# Design review: a minibinder for the PAN1 EH domain

The target is the EH domain of actin cytoskeleton-regulatory complex protein PAN1 from *Scheffersomyces stipitis*.

Target sequence: EKSIYDGIFQAWDTTRRGYIDGDVALNVFSKSGLSRPDLESIWTLADTSDRGKLNKDEFSVAMHLVYRRLNGLDIPLRLPPELIPPSNKY

Starting minibinder, 87 residues: SEETRRRARHAGEFFIAPMEGFAQHHGISDETEEAMVNLVRVVAENGDSEETRRMAREIAAGLNPRQRREFLRLIRMLIQVIRNLNQ

Predicted structure:
């Protein structure tokens, strides 16, 4: 799953800065038809750097959470350890 | 139901951007990308069917093994969403 999201991120990171602007990401996520509270919860979990934009790993987390929610699964209150972005590791 | 069809349409729309990004990442031709996006829309409307499986196989035949695996994974992810909506 992460390799697919990495390819998507690369295509969308047109400036090759290593992040996607929050308004661009939320525009895409909104196409899912998820409620505004769901999208905000997903964003809060994914934006671990609290910068208002998503790096590659954070984007993958957000996409995965959107996909889980589309399948009827709840948005967790905290990221499971296996989903914590490697970018937050030393 | 009408609500189920609306949700399926939204799920399909969400998968268009991932499919486009996949195609651009792999340098896939505009013609093949159009076929991939069309398949996403047909799956959203009709679900997993003989027709959608045939379309997927035709597209996959022109892809290398890594591209084929990733393309089919995206389609199966959408099919899973549609199946859950129909339960």

The site is mostly helical, with a hydrophobic patch formed by target F29, M63, V66, Y67 and L70. On binder helix 1, F14 sits in this patch, P18 meets target I8, and H25 reaches target G7 and Q10. On binder helix 4, E70, R73 and L74 gather around target I4, M77 and V81 lie against target Y67, and N84 hydrogen-bonds to target N71.

All structures and outcomes here reflect how a prediction model sees the interface, and none is a laboratory measurement.

## Design 1: E13Y + F14D + R73W

With E13Y + F14D + R73W, the design ranks far lower than the start, and the binder cannot be placed reliably. Binder F14 originally nestles among target F29, S32, M63, V66 and L70. Aspartate would put a charge where an aromatic ring covers a largely nonpolar surface. That is the likeliest cause, although the substitutions beside target K31 and I4 may contribute.

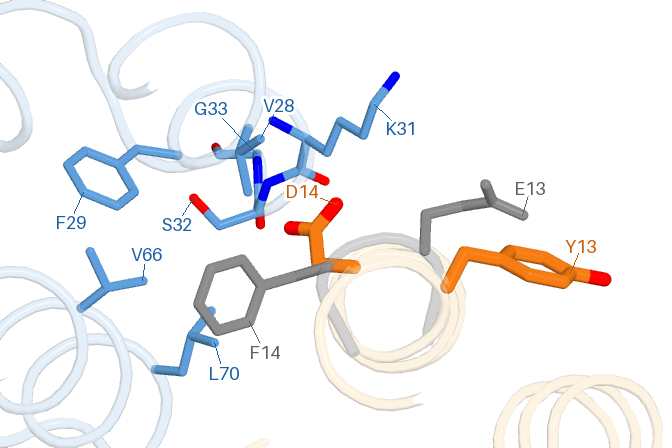
F14D and E13Y laid onto the earlier pose, with old side chains in gray, new ones in orange, and target residues including F29, K31, V66 and L70 in blue. Here and below, any dashes link polar atoms that lie close in one sampled model; the discussion ignores those that don't recur across predictions.

## Design 2: A11H + H25G + M77V

A11H + H25G + M77V is predicted to destabilize the complex severely, leaving no dependable pose. In the starting design, binder A11 grazes target S32, H25 hydrogen-bonds to target Q10, and M77 rests on target Y67. Histidine could crowd the first site, glycine could loosen helix 1, and valine may be too short to reach the tyrosine. These effects cannot be separated.

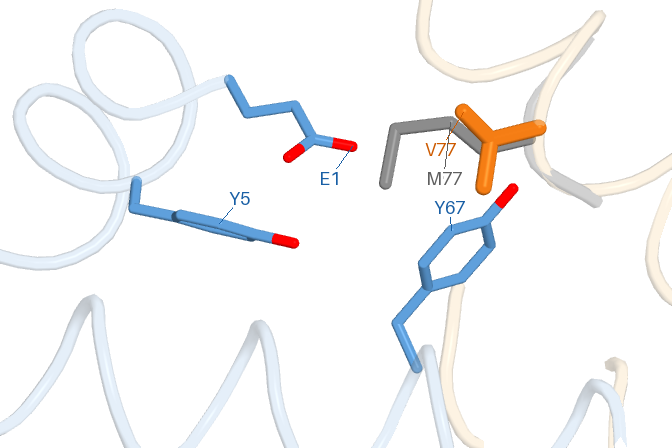
M77V laid onto the earlier pose, beside target E1, Y5 and Y67.

## Design 3: H10R + F15I + M77I + Q80A

The modelled interface deteriorates sharply with H10R + F15I + M77I + Q80A, and the binder's position becomes uncertain. Binder H10 normally lies against target S32 and G33, while F15, M77 and, marginally, Q80 meet target Y67. Shortening those neighbors together plausibly uncovers the tyrosine ring. The starting sequence remains the working design.

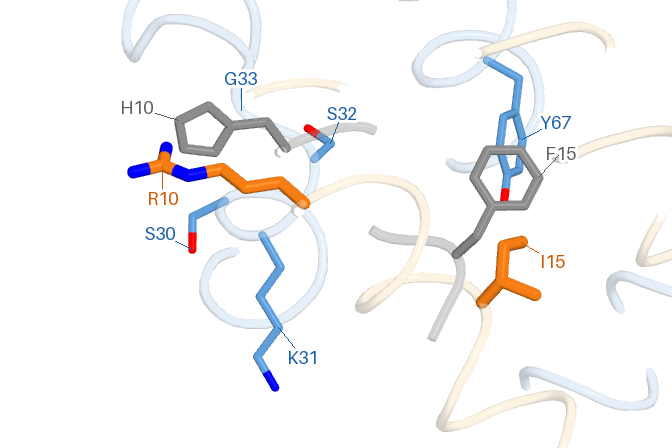
H10R and F15I near target K31, S32, G33 and Y67.

## Design 4: E51R + R73Q

E51R + R73Q is computed to be favorable and becomes the working design. Binder Q73 keeps the arginine's contact with target I4 but leaves target E1. Position 51, on binder helix 3, has no consistent target contact before or after. Elsewhere, binder P18 loses target I8, and H25 loses its hydrogen bond to target Q10. These contacts do not explain the gain.

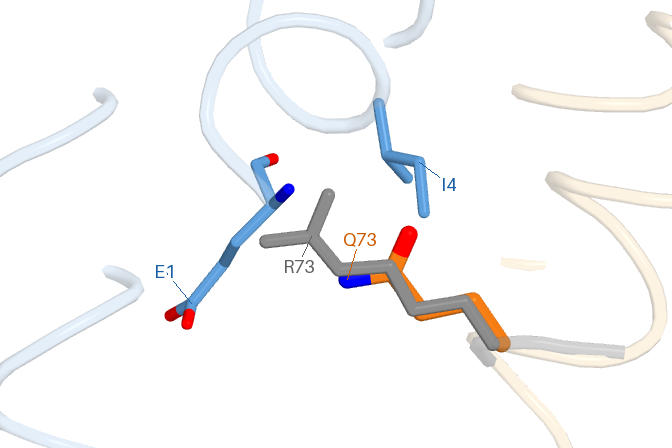
R73Q beside target E1 and I4.

## Design 5: L74F + M77Y

The pair L74F + M77Y ranks far below the working design and is dropped. No trustworthy pose emerges. Beforehand, binder L74 sits against target I4, and M77 against target E1 and Y67. Rigid aromatic rings may be too bulky for the space that leucine and flexible methionine occupy along helix 4.

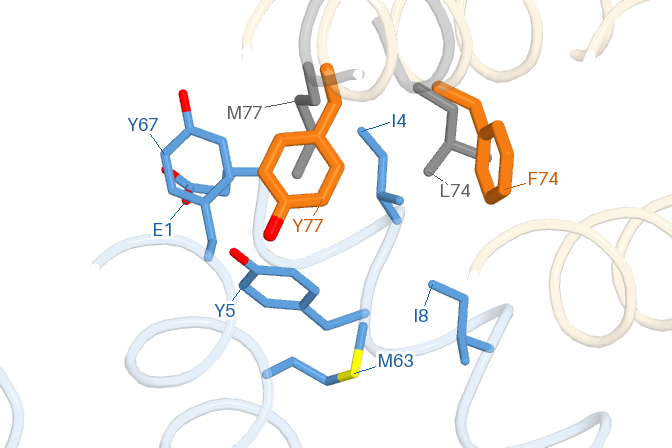
M77Y and L74F among target I4, Y5, I8, M63 and Y67.

## Design 6: P18L + H25Y + Q73L

With P18L + H25Y + Q73L, the modelled interface improves, and all three substitutions are carried forward. Binder P18 meets only target M63 at this stage, whereas L18 spans target I8 and M63. Leucine adds nonpolar surface and restores a backbone amide hydrogen within helix 1, making it a plausible contributor, though it is not tested alone.

Binder Y25 extends from target G7 to Q10, and L73 stays on target I4. Nearby, binder Q24 gains target A11, and A17 shifts from target W12 and V28 to K31. Binder N84 trades a hydrogen bond for close contact with target N71.

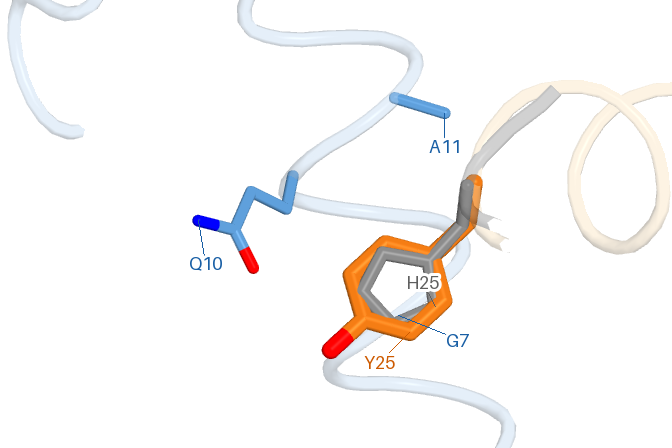
H25Y beside target G7, Q10 and A11.

## Design 7: Q24Y + Y25V + E70G + N84S

Q24Y + Y25V + E70G + N84S is computed to be strongly unfavorable and is not kept. Binder Y24 lacks glutamine's hydrogen bond to the target A11 backbone, and V25 no longer reaches target Q10. Binder G70 loses the hydrogen bond to target S3 and only brushes I4, while S84 bonds to the backbone of target L70 instead of N71. Several peripheral losses probably add up, and glycine may also weaken helix 4.

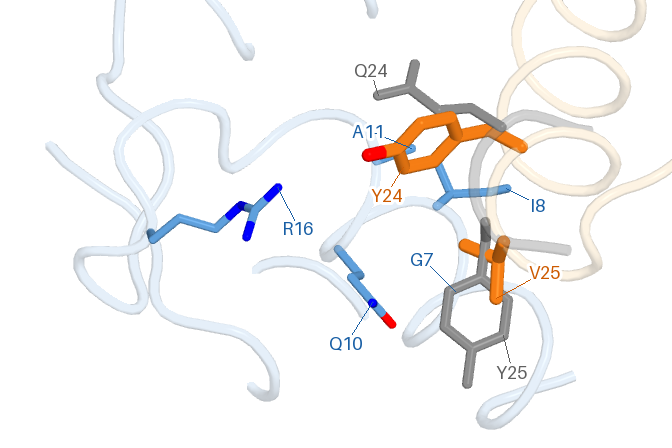
Y25V and Q24Y near target G7, Q10, A11 and R16.

## Design 8: F15Y + Y25H + S49T + L73E

The design carrying F15Y + Y25H + S49T + L73E ranks higher and takes over as the working design. Binder E73 retains target I4 and adds a hydrogen bond to the target E1 backbone. Glutamate suits this edge chemically, offering a short nonpolar stem and a hydrogen-bond-accepting tip.

The restored binder H25 gives up target Q10 but bonds to the G7 backbone, and binder F14 gains target V28. Binder Y15 only skims target Y67 and L70, and loop residue T49 makes no lasting contact. The new hydrogen bonds might help, but no single substitution can be credited.

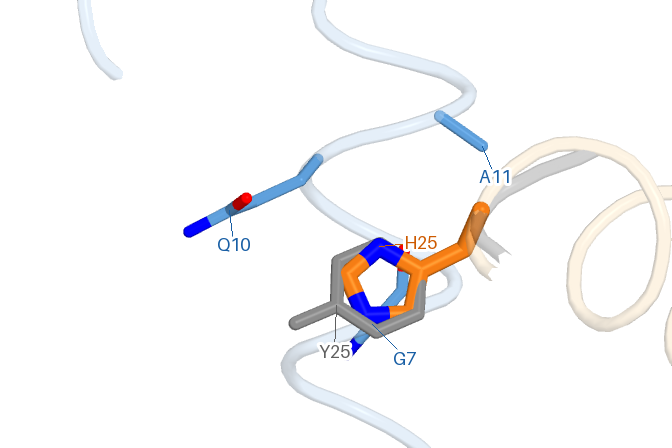
Y25H next to target G7, Q10 and A11.

## Design 9: A17E + H25Y + V43I + E45R

A17E + H25Y + V43I + E45R leaves the ranking essentially unchanged, so the working design stands. Binder E17 meets target V28 and forms a salt bridge with target K31, which binder F14 ceases to touch. Binder Y25 exchanges the bond to target G7 for contact with Q10, and both helix 2 substitutions lie outside the interface. The salt bridge brings no evident net benefit, perhaps because water competes for both charges.

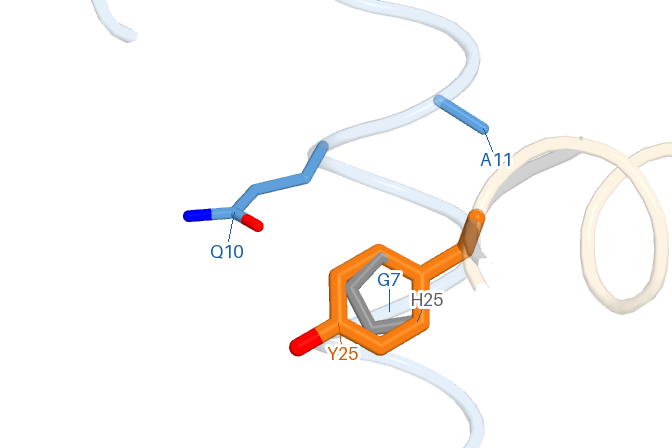
H25Y with target G7, Q10 and A11.

## Design 10: R66S + E70P + E73Y + V81A

A large destabilization of the complex is predicted for R66S + E70P + E73Y + V81A, which is discarded. All four lie on binder helix 4, and the pose is unresolved. Proline may distort that helix, the glutamates that bond to target S3 and E1 are gone, and alanine offers less surface than valine to target Y67 and L70. Binder R66 has little contact to lose.

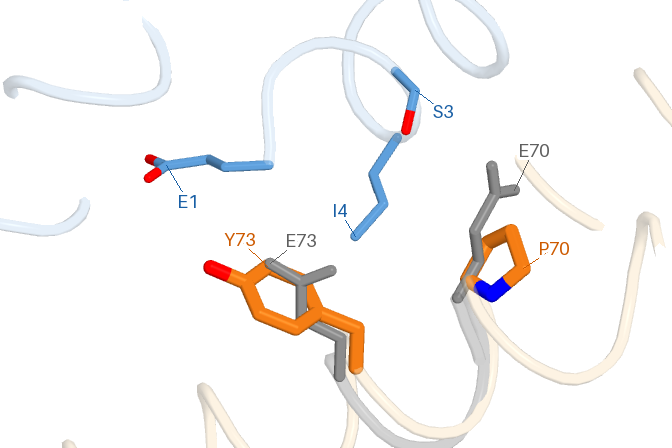
E73Y and E70P near target E1, S3 and I4.

## Design 11: H25Y + D30R

H25Y + D30R is computed to be about neutral and is not adopted. Binder position 30, on helix 2, does not engage the target in either form, so this is a fairly direct comparison at position 25. Histidine's bond to the target G7 backbone and tyrosine's contact with target Q10 appear roughly interchangeable. Y25H alone is therefore unlikely to explain design 8.

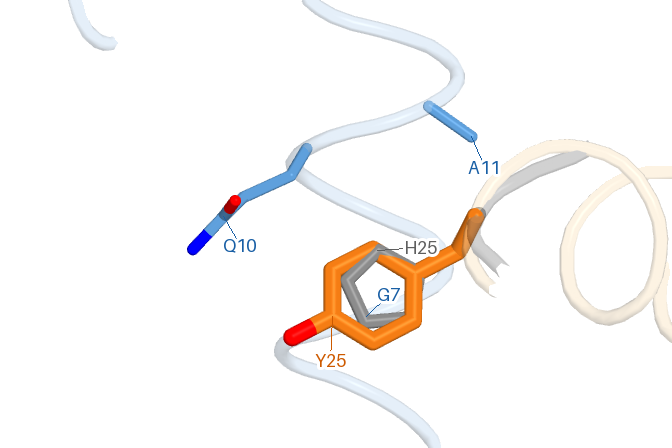
H25Y against target G7, Q10 and A11.

## Design 12: E13D + E73Q + N84A

The modelled interface holds level with E13D + E73Q + N84A, and the working design is retained. Binder D13, like glutamate, only grazes target K31. Binder Q73 and A84 lose their hydrogen bonds to the backbones of target E1 and N71, while staying against target I4 and N71, respectively. Neither bond seems essential, which also casts doubt on the E73 bond as the source of design 8's gain.

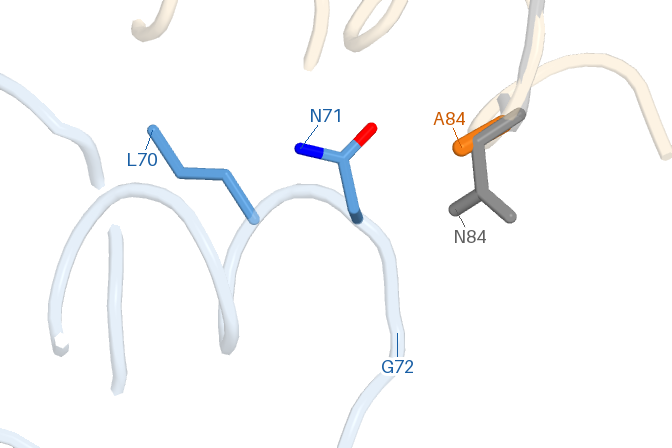
N84A beside target L70, N71 and G72.

## Design 13: H25Y + E73Q + R83S

H25Y + E73Q + R83S ranks alongside the working design without replacing it. Binder Y25 again swaps the bond to target G7 for contact with Q10, and binder Q73 keeps target I4 without bonding to E1. Binder position 83 has no persistent partner on the target. Both ends of the site seem to tolerate these changes together, provided side-chain contact remains.

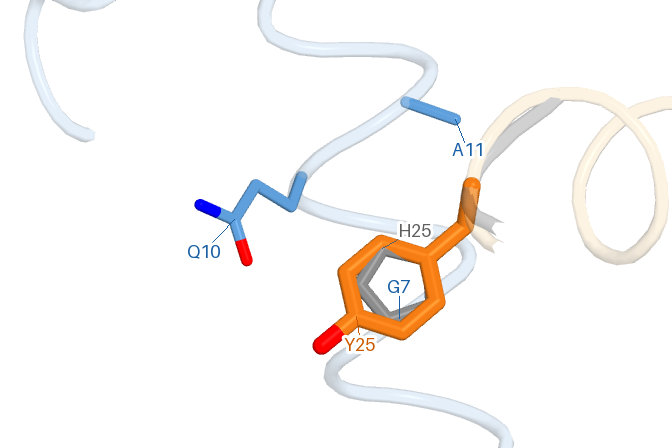
H25Y near target G7, Q10 and A11.

## Design 14: Y15Q + R66K + E73D + V81N

With Y15Q + R66K + E73D + V81N, the modelled interface deteriorates greatly, and the set is rejected. Binder N81 still lies against target Y67 and L70, but now presents a polar amide to nonpolar surfaces, probably at a cost in lost hydration. Binder D73 and M77 both lose target E1, while K66 remains marginal. New hydrogen bonds, from binder Q15 to target Y67 and binder H25 to target Q10, do not compensate.

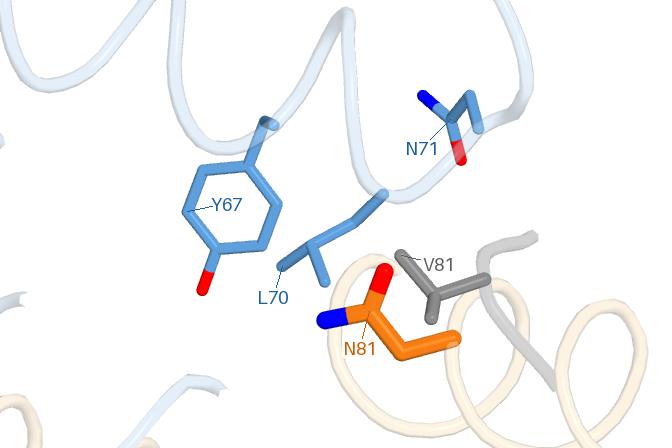
V81N against target Y67, L70 and N71.

## Design 15: Y15W + M77L

Y15W + M77L is computed to be highly unfavorable, leaving the working design in place. Binder W15 engages target Y67 and L70 more fully than tyrosine does. Binder L77 keeps target Y67 but loses E1, and binder H25 loses its bond to target G7. Branched leucine may fit less well than methionine, or the large indole may shift helix 1. The modest contact changes do not fully account for so large a drop.

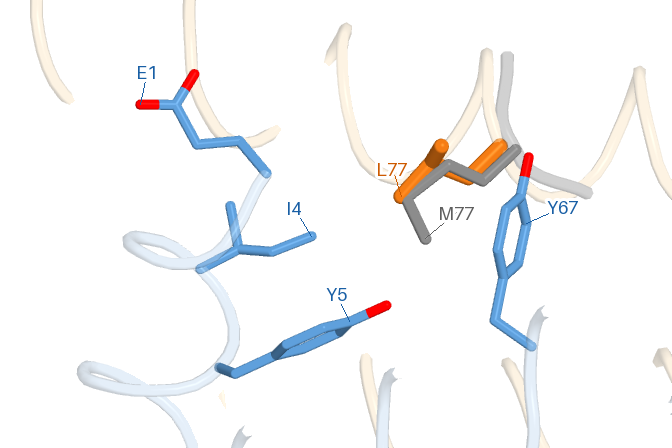
M77L among target E1, I4, Y5 and Y67.

## Design 16: G21A + H25Y + E73Q

Predicted stability is about the same with G21A + H25Y + E73Q, which is not carried forward. The methyl group of binder A21 settles against target I8 and W12, which glycine scarcely reaches. Binder Y25 and Q73 behave as in design 13. Since that design is also neutral, alanine appears to fit here without adding a clear advantage.

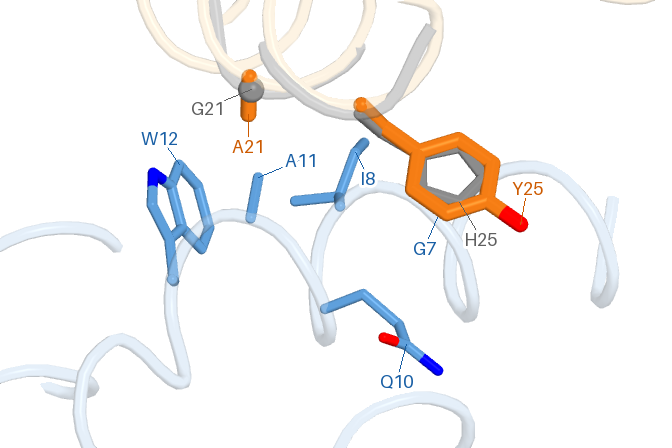
H25Y and G21A near target G7, I8, Q10 and W12.

## Design 17: H10T + E73Y + M77K

H10T + E73Y + M77K ranks much lower and is set aside. Binder T10 keeps target S32 but loses G33, and binder Y73 touches target E1 and I4 without the backbone hydrogen bond. Binder K77 loses target E1 and brings a charge beside target Y67. Losing methionine is a reasonable suspect, since every design that replaces it fares poorly, although always with other substitutions present.

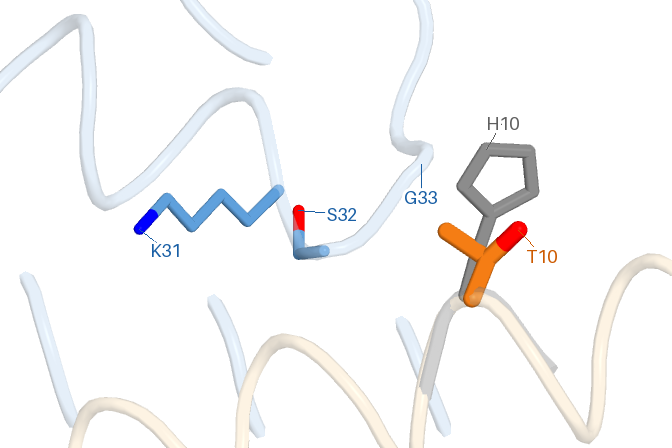
H10T beside target K31, S32 and G33.

## The resulting design

Design 8 is the best overall, ranking far above the start with a confidently predicted interface. Its net substitutions are F15Y + P18L + S49T + E51R + R73E.

Final sequence: SEETRRRARHAGEFYIALMEGFAQHHGISDETEEAMVNLVRVVAENGDTERTRRMAREIAAGLNPRQRREFLELIRMLIQVIRNLNQ

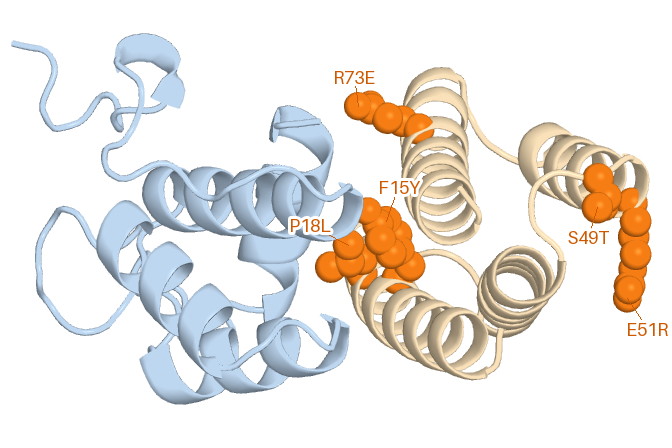
The whole final complex, with the target in pale blue, the binder in pale orange, and side chains that differ from the start as orange spheres.

## What the target wants from a binder

The predictions favor a nonpolar core presented by helices 1 and 4. Binder F14 supplies an aromatic ring to the patch around target F29, M63, V66 and L70, and L18 bridges target I8 and M63. Binder L74 covers target I4, flexible M77 spans target E1 and Y67, and compact V81 meets target Y67 and L70. Because substitutions come in groups, these individual preferences are inferences.

The modelled rim is more permissive. Binder position 25 accepts histidine or tyrosine, 73 glutamate or glutamine, 84 asparagine or alanine, and 21 glycine or alanine. The higher-ranking designs have phenylalanine or tyrosine at binder position 15, and keep H10 against target S32 and G33 and E70 against target I4.

The predictions argue against charged or polar side chains at binder positions 14 and 81, shrinking V81, replacing M77, and introducing glycine or proline into the contacting helices. An added salt bridge or hydrogen bond at the edge does not reliably raise the ranking, so they favor preserving the fit of the hydrophobic core first.